# Reading a minibinder interface, one swap at a time

Our target is a bacterial STAS/SEC14 domain-containing protein, or possibly one domain of it: MKFEEHGIFEVKVEGRLLLVEATGPFNEELINQYQSALKSCINTLQGSSWNQVITLHDMSLFTPEAEQALTHSLIERHNKGLESCGVVIGDVNCKALVSAQMSRCYQKANVKHKYFTTLEEAKAWLG

We start from this 93-residue minibinder: LLRLIELRERLVKYAKTGEELREIFEELREIFEKHKDELSLVAERIGENIFSHIEEDFKDPDITLEEIKEILIDLAEFMYHAYKAAEEKRRAQ

Co-folded model of the target and the binder:
Amino acid sequence: MKFEEHGIFEVKVEGRLLLVEATGPFNEELINQYQSALKSCINTLQGSSWNQVITLHDMSLFTPEAEQALTHSLIERHNKGLESCGVVIGDVNCKALVSAQMSRCYQKANVKHKYFTTLEEAKAWLG
Amino acid sequence: LLRLIELRERLVKYAKTGEELREIFEELREIFEKHKDELSLVAERIGENIFSHIEEDFKDPDITLEEIKEILIDLAEFMYHAYKAAEEKRRAQ
């Protein structure tokens, strides 16, 4: 039952690329846990520009508080070198809603973004 | 749940004008507001987020009717799954 349970995040670094796997739904608490999990990855990557690919699954929708928390996290990541994010949405429900929510966050944070069906397409875009 | 399926079908197959889209949106809002206490807290807050932003989308001259239609279809899908999950939890208790 997706809406009775919290979502999950898994993160790792491959070279100059932060790779994220995420399954919704997302509340503020989960985004804060995500930001805490990102700290070591960001410390490894900061100092020069880097990029991100996030793969979303299921009902990857945000509460208002989670959307605001993600925006603040992305602003911090941009300040620490994040330039662009590929967003993989091939396996999500409600793609139009998910895209609208994610785009608001990336635009407010001045992070370039583009949507893809597969991880390989997103990686190719980021070169 | 049956009403949500009917509204989604209207969106997919029949709704073509901004007035028709607004009418369906208001029906979805009425269902949500009347029954939101049946939802989990996370689903209720997600729904409130979606509804507030769709209000802004209707006012945005850069957003097309087709984009609004896609968003409303997904809103109906979100609501169907959210209320189905709540019903299943209630029956399990």

Let's look at the site. The target offers a hydrophobic surface that includes F3, M59, L61, F62 and C94 in loops, with A96 and L97 on a helix. It also presents charged side chains, among them E65, E67 and R104. The binder meets this surface mainly through its third and fourth helices.

Every structure and binding effect here is computed, and none is measured. Each mutant is compared with the best design so far, which I call the parent sequence.

## 1. N to H at position 49

Swapping N to H at position 49 is predicted to leave binding essentially unchanged. On the binder's third helix, N49 rests against target T63 and P64 and hydrogen-bonds to E67 and the backbone of F62. Histidine keeps all but the backbone bond. Elsewhere, binder V42 meets target P25 and binder K89 pairs with target E5, while binder A82 leaves target F3. We keep the starting sequence.

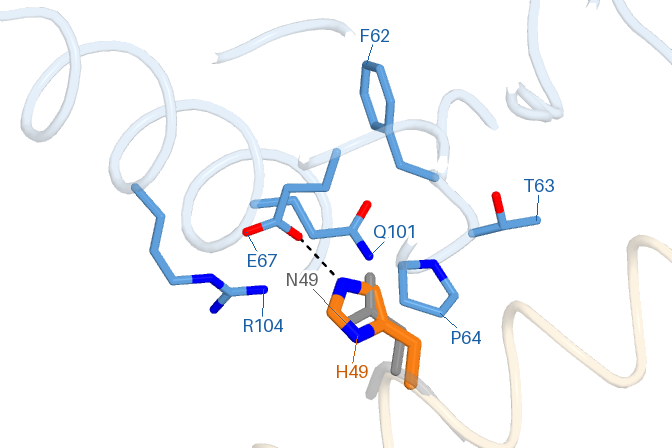
N (gray) to H (orange) at position 49, with target F62, T63, P64, E67, Q101 and R104 in blue. In every panel, a dashed line is a polar contact in that particular model; the text follows the consensus of the predictions, so the two can differ.

## 2. E to F at position 77

For the binder carrying E to F at position 77, predicted association is favored over that of the parent sequence. The glutamate, on the fourth helix, touches only target C94. Phenylalanine keeps that contact and reaches M1, M59 and N93 as well. A ring probably suits these greasy methionines better than a carboxylate, which is costly to take out of water.

Elsewhere, binder S40 and V42 meet target E5, V42 also meets target P25, and binder A82 loses target F3. We carry F77 forward.

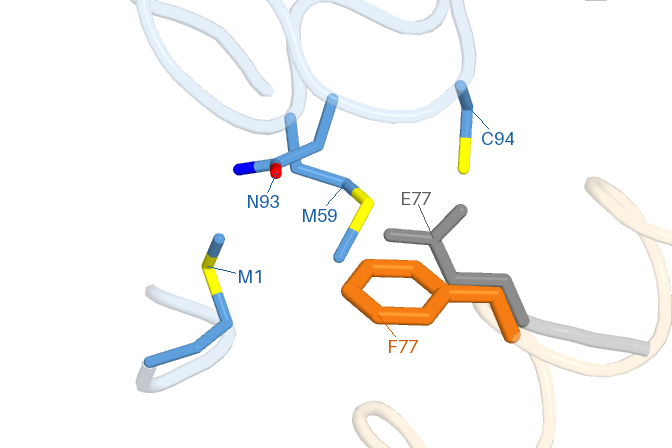
E to F at position 77, with target M1, M59, N93 and C94.

## 3. N to H at position 49, alongside F77

Note that N to H at position 49, now in the new parent sequence, is expected to leave the complex about as stable. Again histidine gives up the bond to the target's F62 backbone while holding T63, P64 and E67. That bond seems dispensable when the other contacts survive. N49 stays.

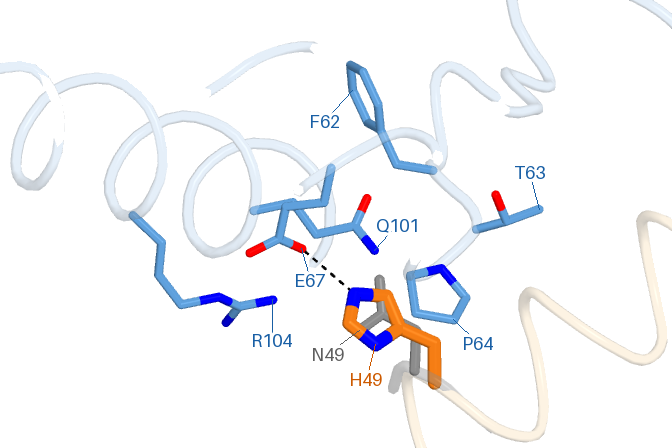
N to H at position 49, with target F62, T63, P64, E67, Q101 and R104.

## 4. H to S at position 53

Our model suggests that H to S at position 53 has little effect on recognition of the target. This third-helix histidine lies against target R104 and hydrogen-bonds to it. Serine's small hydroxyl keeps just the hydrogen bond, so the ring's extra surface apparently adds little. We keep H53.

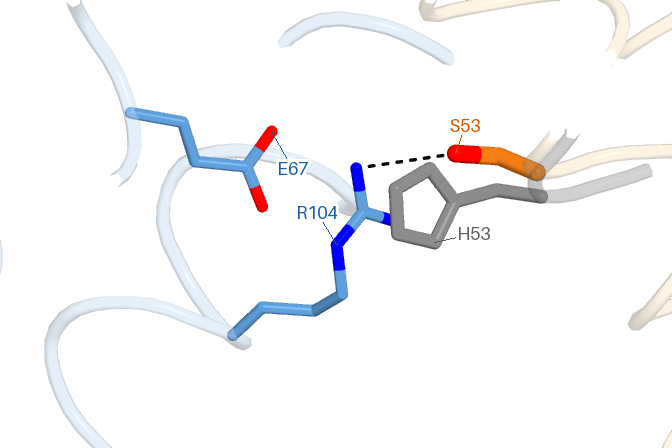
H to S at position 53, with target E67 and R104.

## 5. K to F at position 89

In silico, K to F at position 89 should not appreciably alter affinity. The lysine, near the end of the fourth helix, touches target E5 and forms a salt bridge with it. Phenylalanine finds no lasting partner. Water competes well for charges at the rim of an interface, which may be why losing this pair costs so little. K89 remains.

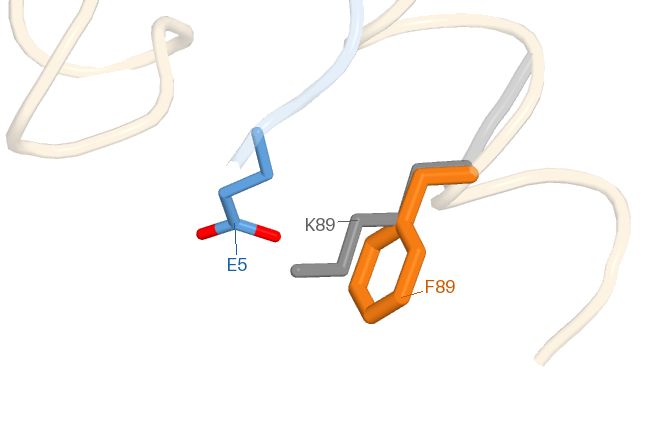
K to F at position 89, with target E5.

## 6. I to V at position 50

Against the target, the mutant with I to V at position 50 is predicted to perform on par with the parent sequence. Both branched, hydrophobic side chains reach from the third helix to target L97, so isoleucine's extra carbon looks unnecessary. The swap is not carried forward.

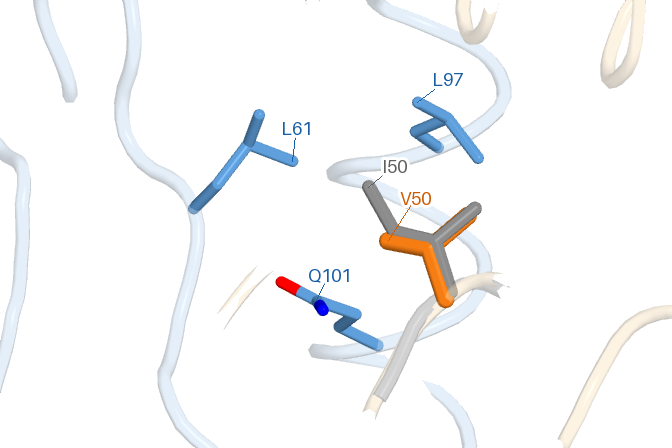
I to V at position 50, with target L61, L97 and Q101.

## 7. I to V at position 46

Swapping I to V at position 46 leaves computed binding about where it is. From the third helix, isoleucine nestles against the target loop at L61, F62 and T63. Valine loses F62 but holds its neighbors, which suggests that this hydrophobic contact tolerates a small trim. We stay with I46.

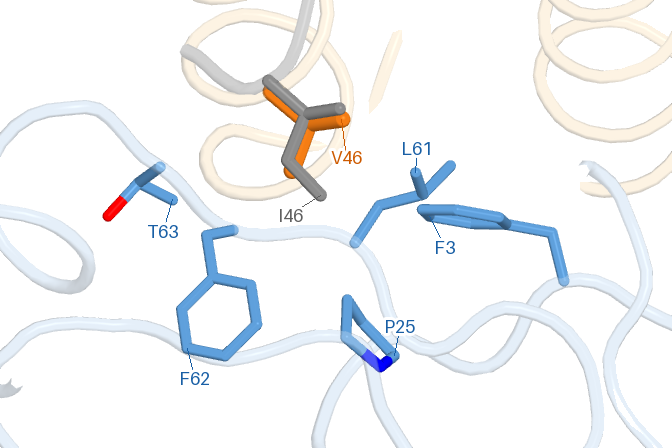
I to V at position 46, with target F3, P25, L61, F62 and T63.

## 8. R to E at position 45

With R to E at position 45, modelled association is disfavored relative to the parent sequence. This third-helix arginine lies along target T63 and P64 and forms a salt bridge with E65. Glutamate retains T63, loses P64 and puts a negative charge near E65. Trading attraction for repulsion is a likely cause, and R45 stays.

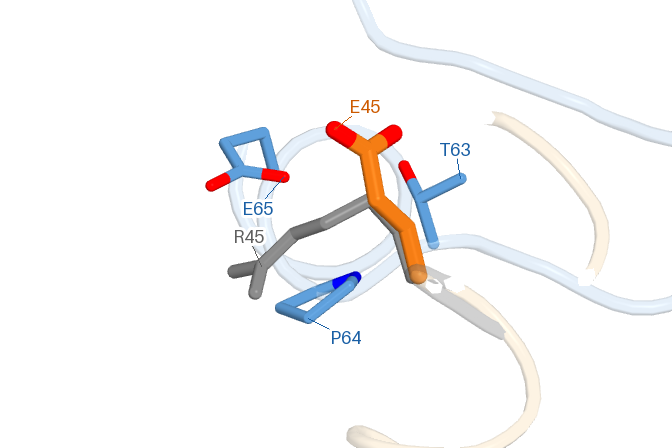
R to E at position 45, with target T63, P64 and E65.

## 9. N to Q at position 49

Note that N to Q at position 49 is expected to weaken the complex. Glutamine keeps target P64 and the bond to E67, and adds a hydrogen bond to Q101, but loses T63 and the F62 backbone bond. Remember that histidine also loses that backbone bond, without penalty. The trouble may instead be that the longer, more flexible glutamine no longer sits against T63. We keep N49.

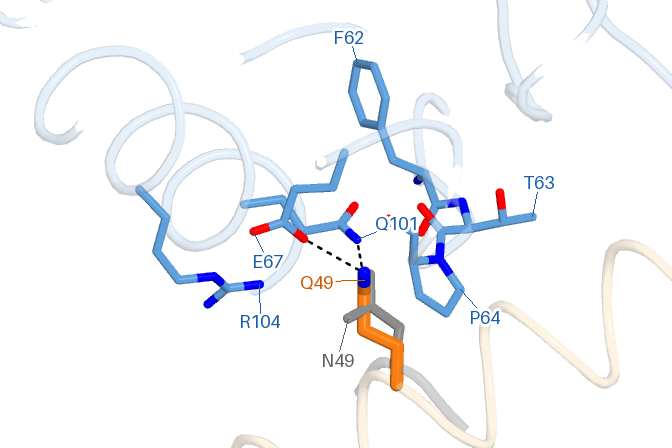
N to Q at position 49, with target F62, T63, P64, E67, Q101 and R104.

## 10. E to D at position 70

Our model suggests that E to D at position 70 hardly affects recognition. Either acid, on the fourth helix, only grazes target A96, so shortening the side chain while keeping its charge probably disturbs little. Farther along, binder A85 loses contact with target F3 at no evident cost. E70 remains.

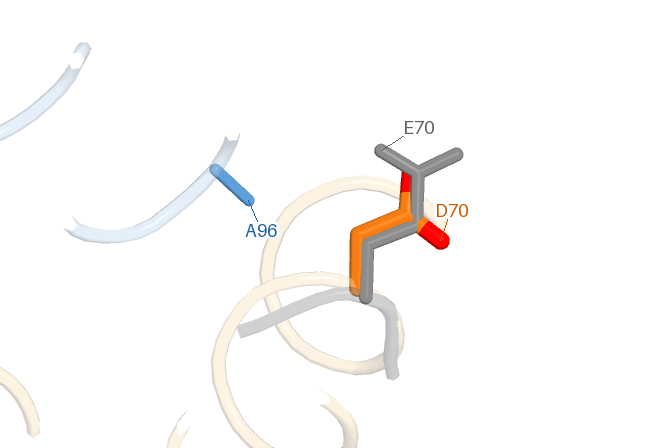
E to D at position 70, with target A96.

## 11. F to L at position 78

In silico, F to L at position 78 should lower affinity. The fourth-helix ring sits against target F3 and L61. Leucine keeps L61 and picks up M59 and L97, but lets go of F3.

Other contacts shift too. Binder I71 gains target A96, and binder D74 bonds to the target's K95 backbone. Meanwhile, binder S40 and V42 lose target E5, and binder F77 loses target M1. Since leucine is also hydrophobic, I infer that the ring's size and shape help seat the binder. F78 stays.

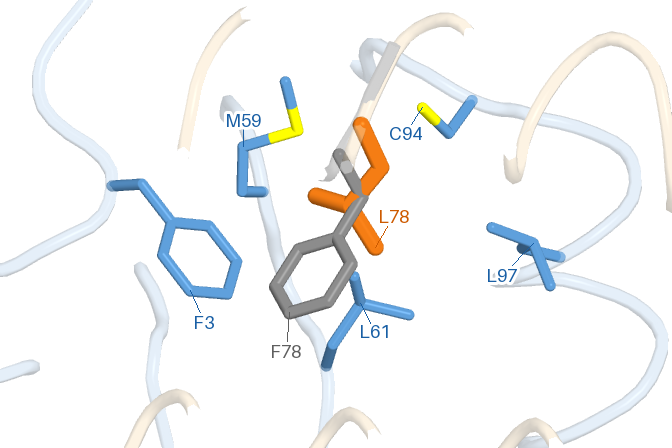
F to L at position 78, with target F3, M59, L61, C94 and L97.

## 12. R to L at position 8

For the binder carrying R to L at position 8, association is predicted to be more favorable than for the parent sequence. We are on the first helix, where neither side chain makes lasting contact with the target, so the contacts don't explain the gain. Leucine might help the binder's own helices fit together, but that is conjecture. L8 joins F77 in the parent sequence.

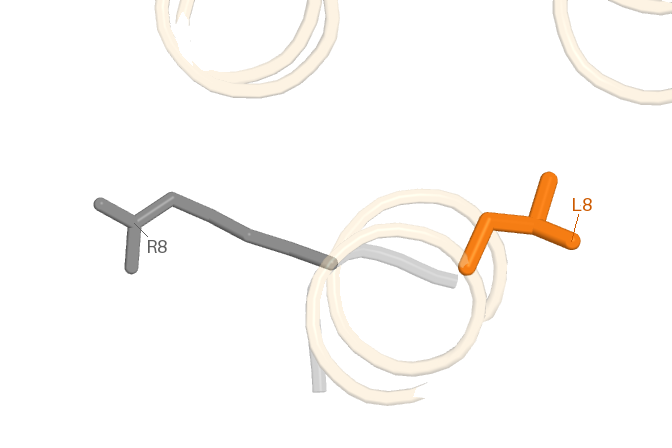
R to L at position 8, with the old binder laid onto the new pose and no target residue close enough to draw.

## 13. I to A at position 71

The swap of I to A at position 71 is expected to weaken the complex. On the fourth helix, both residues merely brush target A96 and L97, so direct contacts offer little explanation. Isoleucine's bulk may support the binder's structure beside the interface in a way that a methyl group cannot. We keep I71.

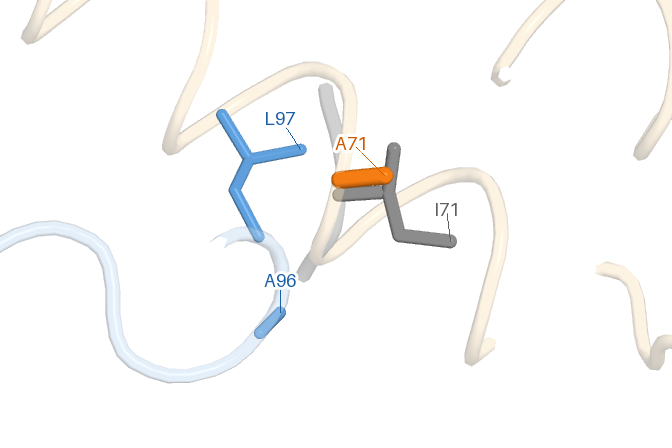
I to A at position 71, with target A96 and L97.

## 14. F to Q at position 78

Our model suggests that F to Q at position 78 severely hinders recognition. Phenylalanine lies against target F3 and L61, whereas the glutamine mutant cannot be placed reliably, so I have no new contacts to describe. A polar amide is presumably a poor partner for this oily patch. Together with the leucine result, that argues for an aromatic ring, and F78 stays.

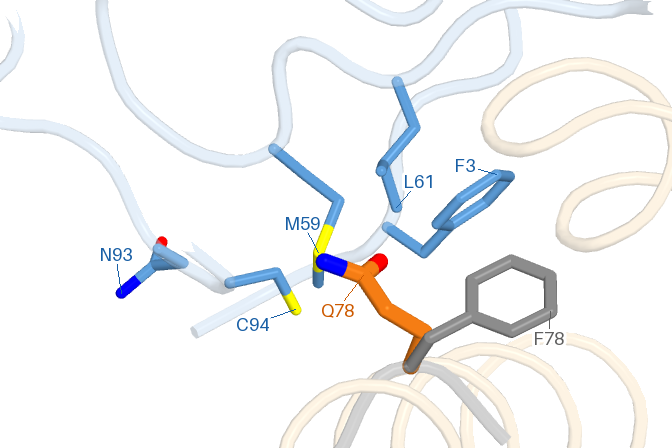
F to Q at position 78, laid onto the parent sequence's pose, with target F3, M59, L61, N93 and C94.

## 15. I to W at position 46

In silico, I to W at position 46 should lower affinity sharply. Isoleucine fits against target L61, F62 and T63, but with tryptophan no trustworthy arrangement of the complex emerges. The smaller valine is tolerated here, so the likely problem is that the bulky indole has too little room. We keep I46.

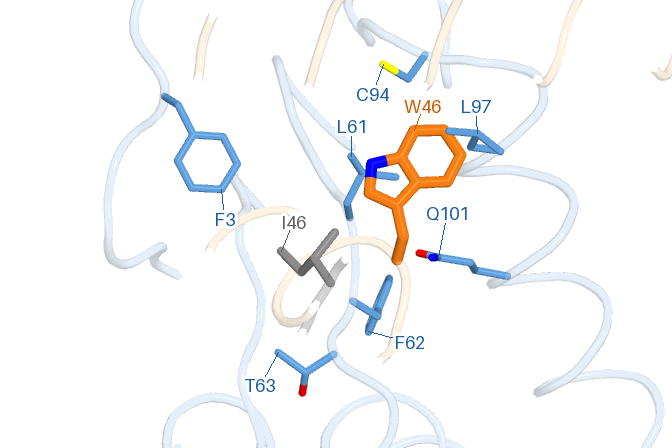
I to W at position 46, laid onto the parent sequence's pose, with target F3, L61, F62, T63, C94, L97 and Q101.

## 16. T to S at position 17

Against the target, the mutant with T to S at position 17 is computed to do about as well as the parent sequence. In this binder loop, neither residue keeps in touch with the target. Both are small and carry a hydroxyl, so there is probably little to disturb. T17 remains.

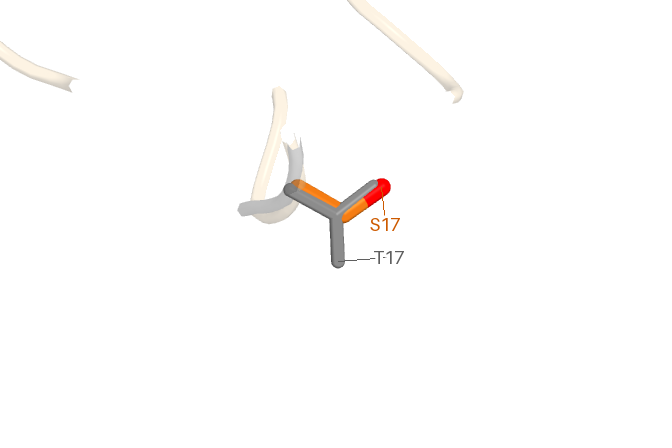
T to S at position 17, with no target residue close enough to draw.

## 17. E to R at position 70

Swapping E to R at position 70 weakens predicted binding. Arginine, like glutamate, only skims target A96, so the contacts leave this unexplained. Because aspartate is tolerated, negative charge may be useful here, or arginine may simply be too long. We keep E70.

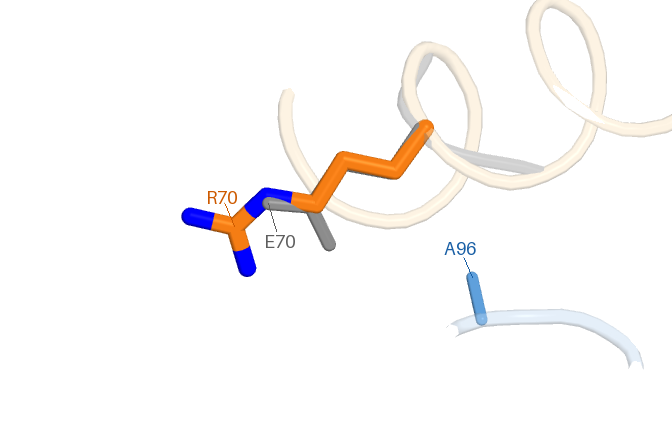
E to R at position 70, with target A96.

## 18. R to K at position 45

With R to K at position 45, modelled association is less favorable than for the parent sequence. Lysine preserves the salt bridge to target E65 and the contact with T63, but loses P64. Binder I46 also loses target F62. Positive charge alone seems insufficient: both lysine and glutamate give up P64, which suggests that arginine's reach and flat end matter too. R45 stays.

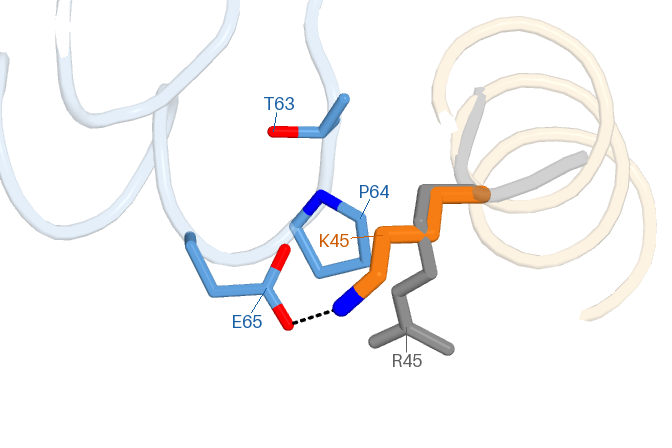
R to K at position 45, with target T63, P64 and E65.

## 19. H to M at position 81

Note that H to M at position 81 is expected to leave the complex about as stable. The fourth-helix histidine touches target M1 and M59 and hydrogen-bonds to the M1 backbone, whereas methionine only grazes target F3. Binder S40 also loses its contact with target E5, and binder K89 its salt bridge there. The contacts don't tell us why these losses cost so little. We retain H81.

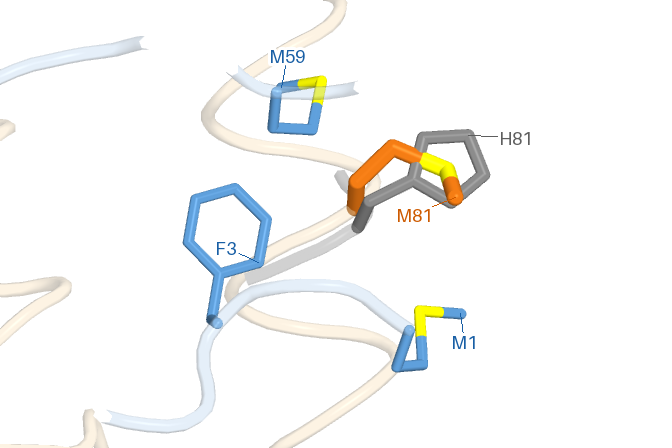
H to M at position 81, with target M1, F3 and M59.

## What this target wants from a binder

The best design carries E to F at position 77 and R to L at position 8, and it is predicted to be a far better binder than the start.

Here is its sequence: LLRLIELLERLVKYAKTGEELREIFEELREIFEKHKDELSLVAERIGENIFSHIEEDFKDPDITLEEIKEILIDLAFFMYHAYKAAEEKRRAQ

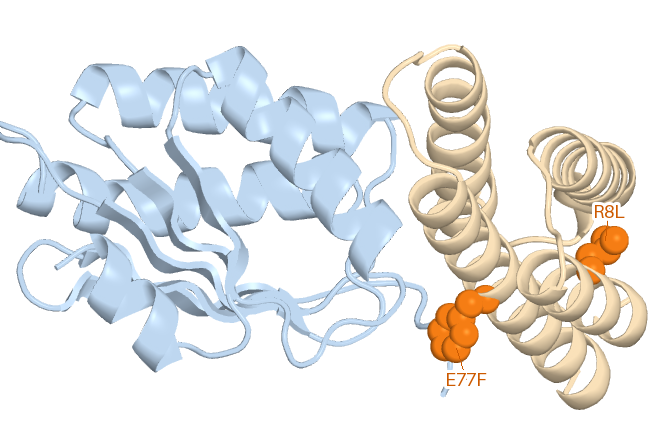
The whole final complex, with the target pale blue, the binder pale orange, and the changed side chains, L8 and F77, as orange spheres.

The predictions favor aromatic rings on the binder's fourth helix: F77 against target M1, M59, N93 and C94, and F78 against target F3 and L61. On the third helix, they favor a modest branched side chain, I or V, at position 46, and arginine at 45 to cover target P64 and pair with E65. Binder position 49 accepts N or H, both of which hold target T63, P64 and E67. Binder D74 hydrogen-bonds to the target backbone from K95 to L97, though no mutant tests its importance.

Some preferences lie beyond the close contacts. The predictions favor leucine over arginine at binder position 8, isoleucine over alanine at 71, and an acid over arginine at 70. They are largely indifferent to the swaps tried at 17, 50, 53, 81 and 89.

As for what to avoid, the predictions count against E or K at binder position 45, Q at 49 and L at 78. They count most heavily against tryptophan's bulk at 46 and a polar glutamine in place of the ring at 78.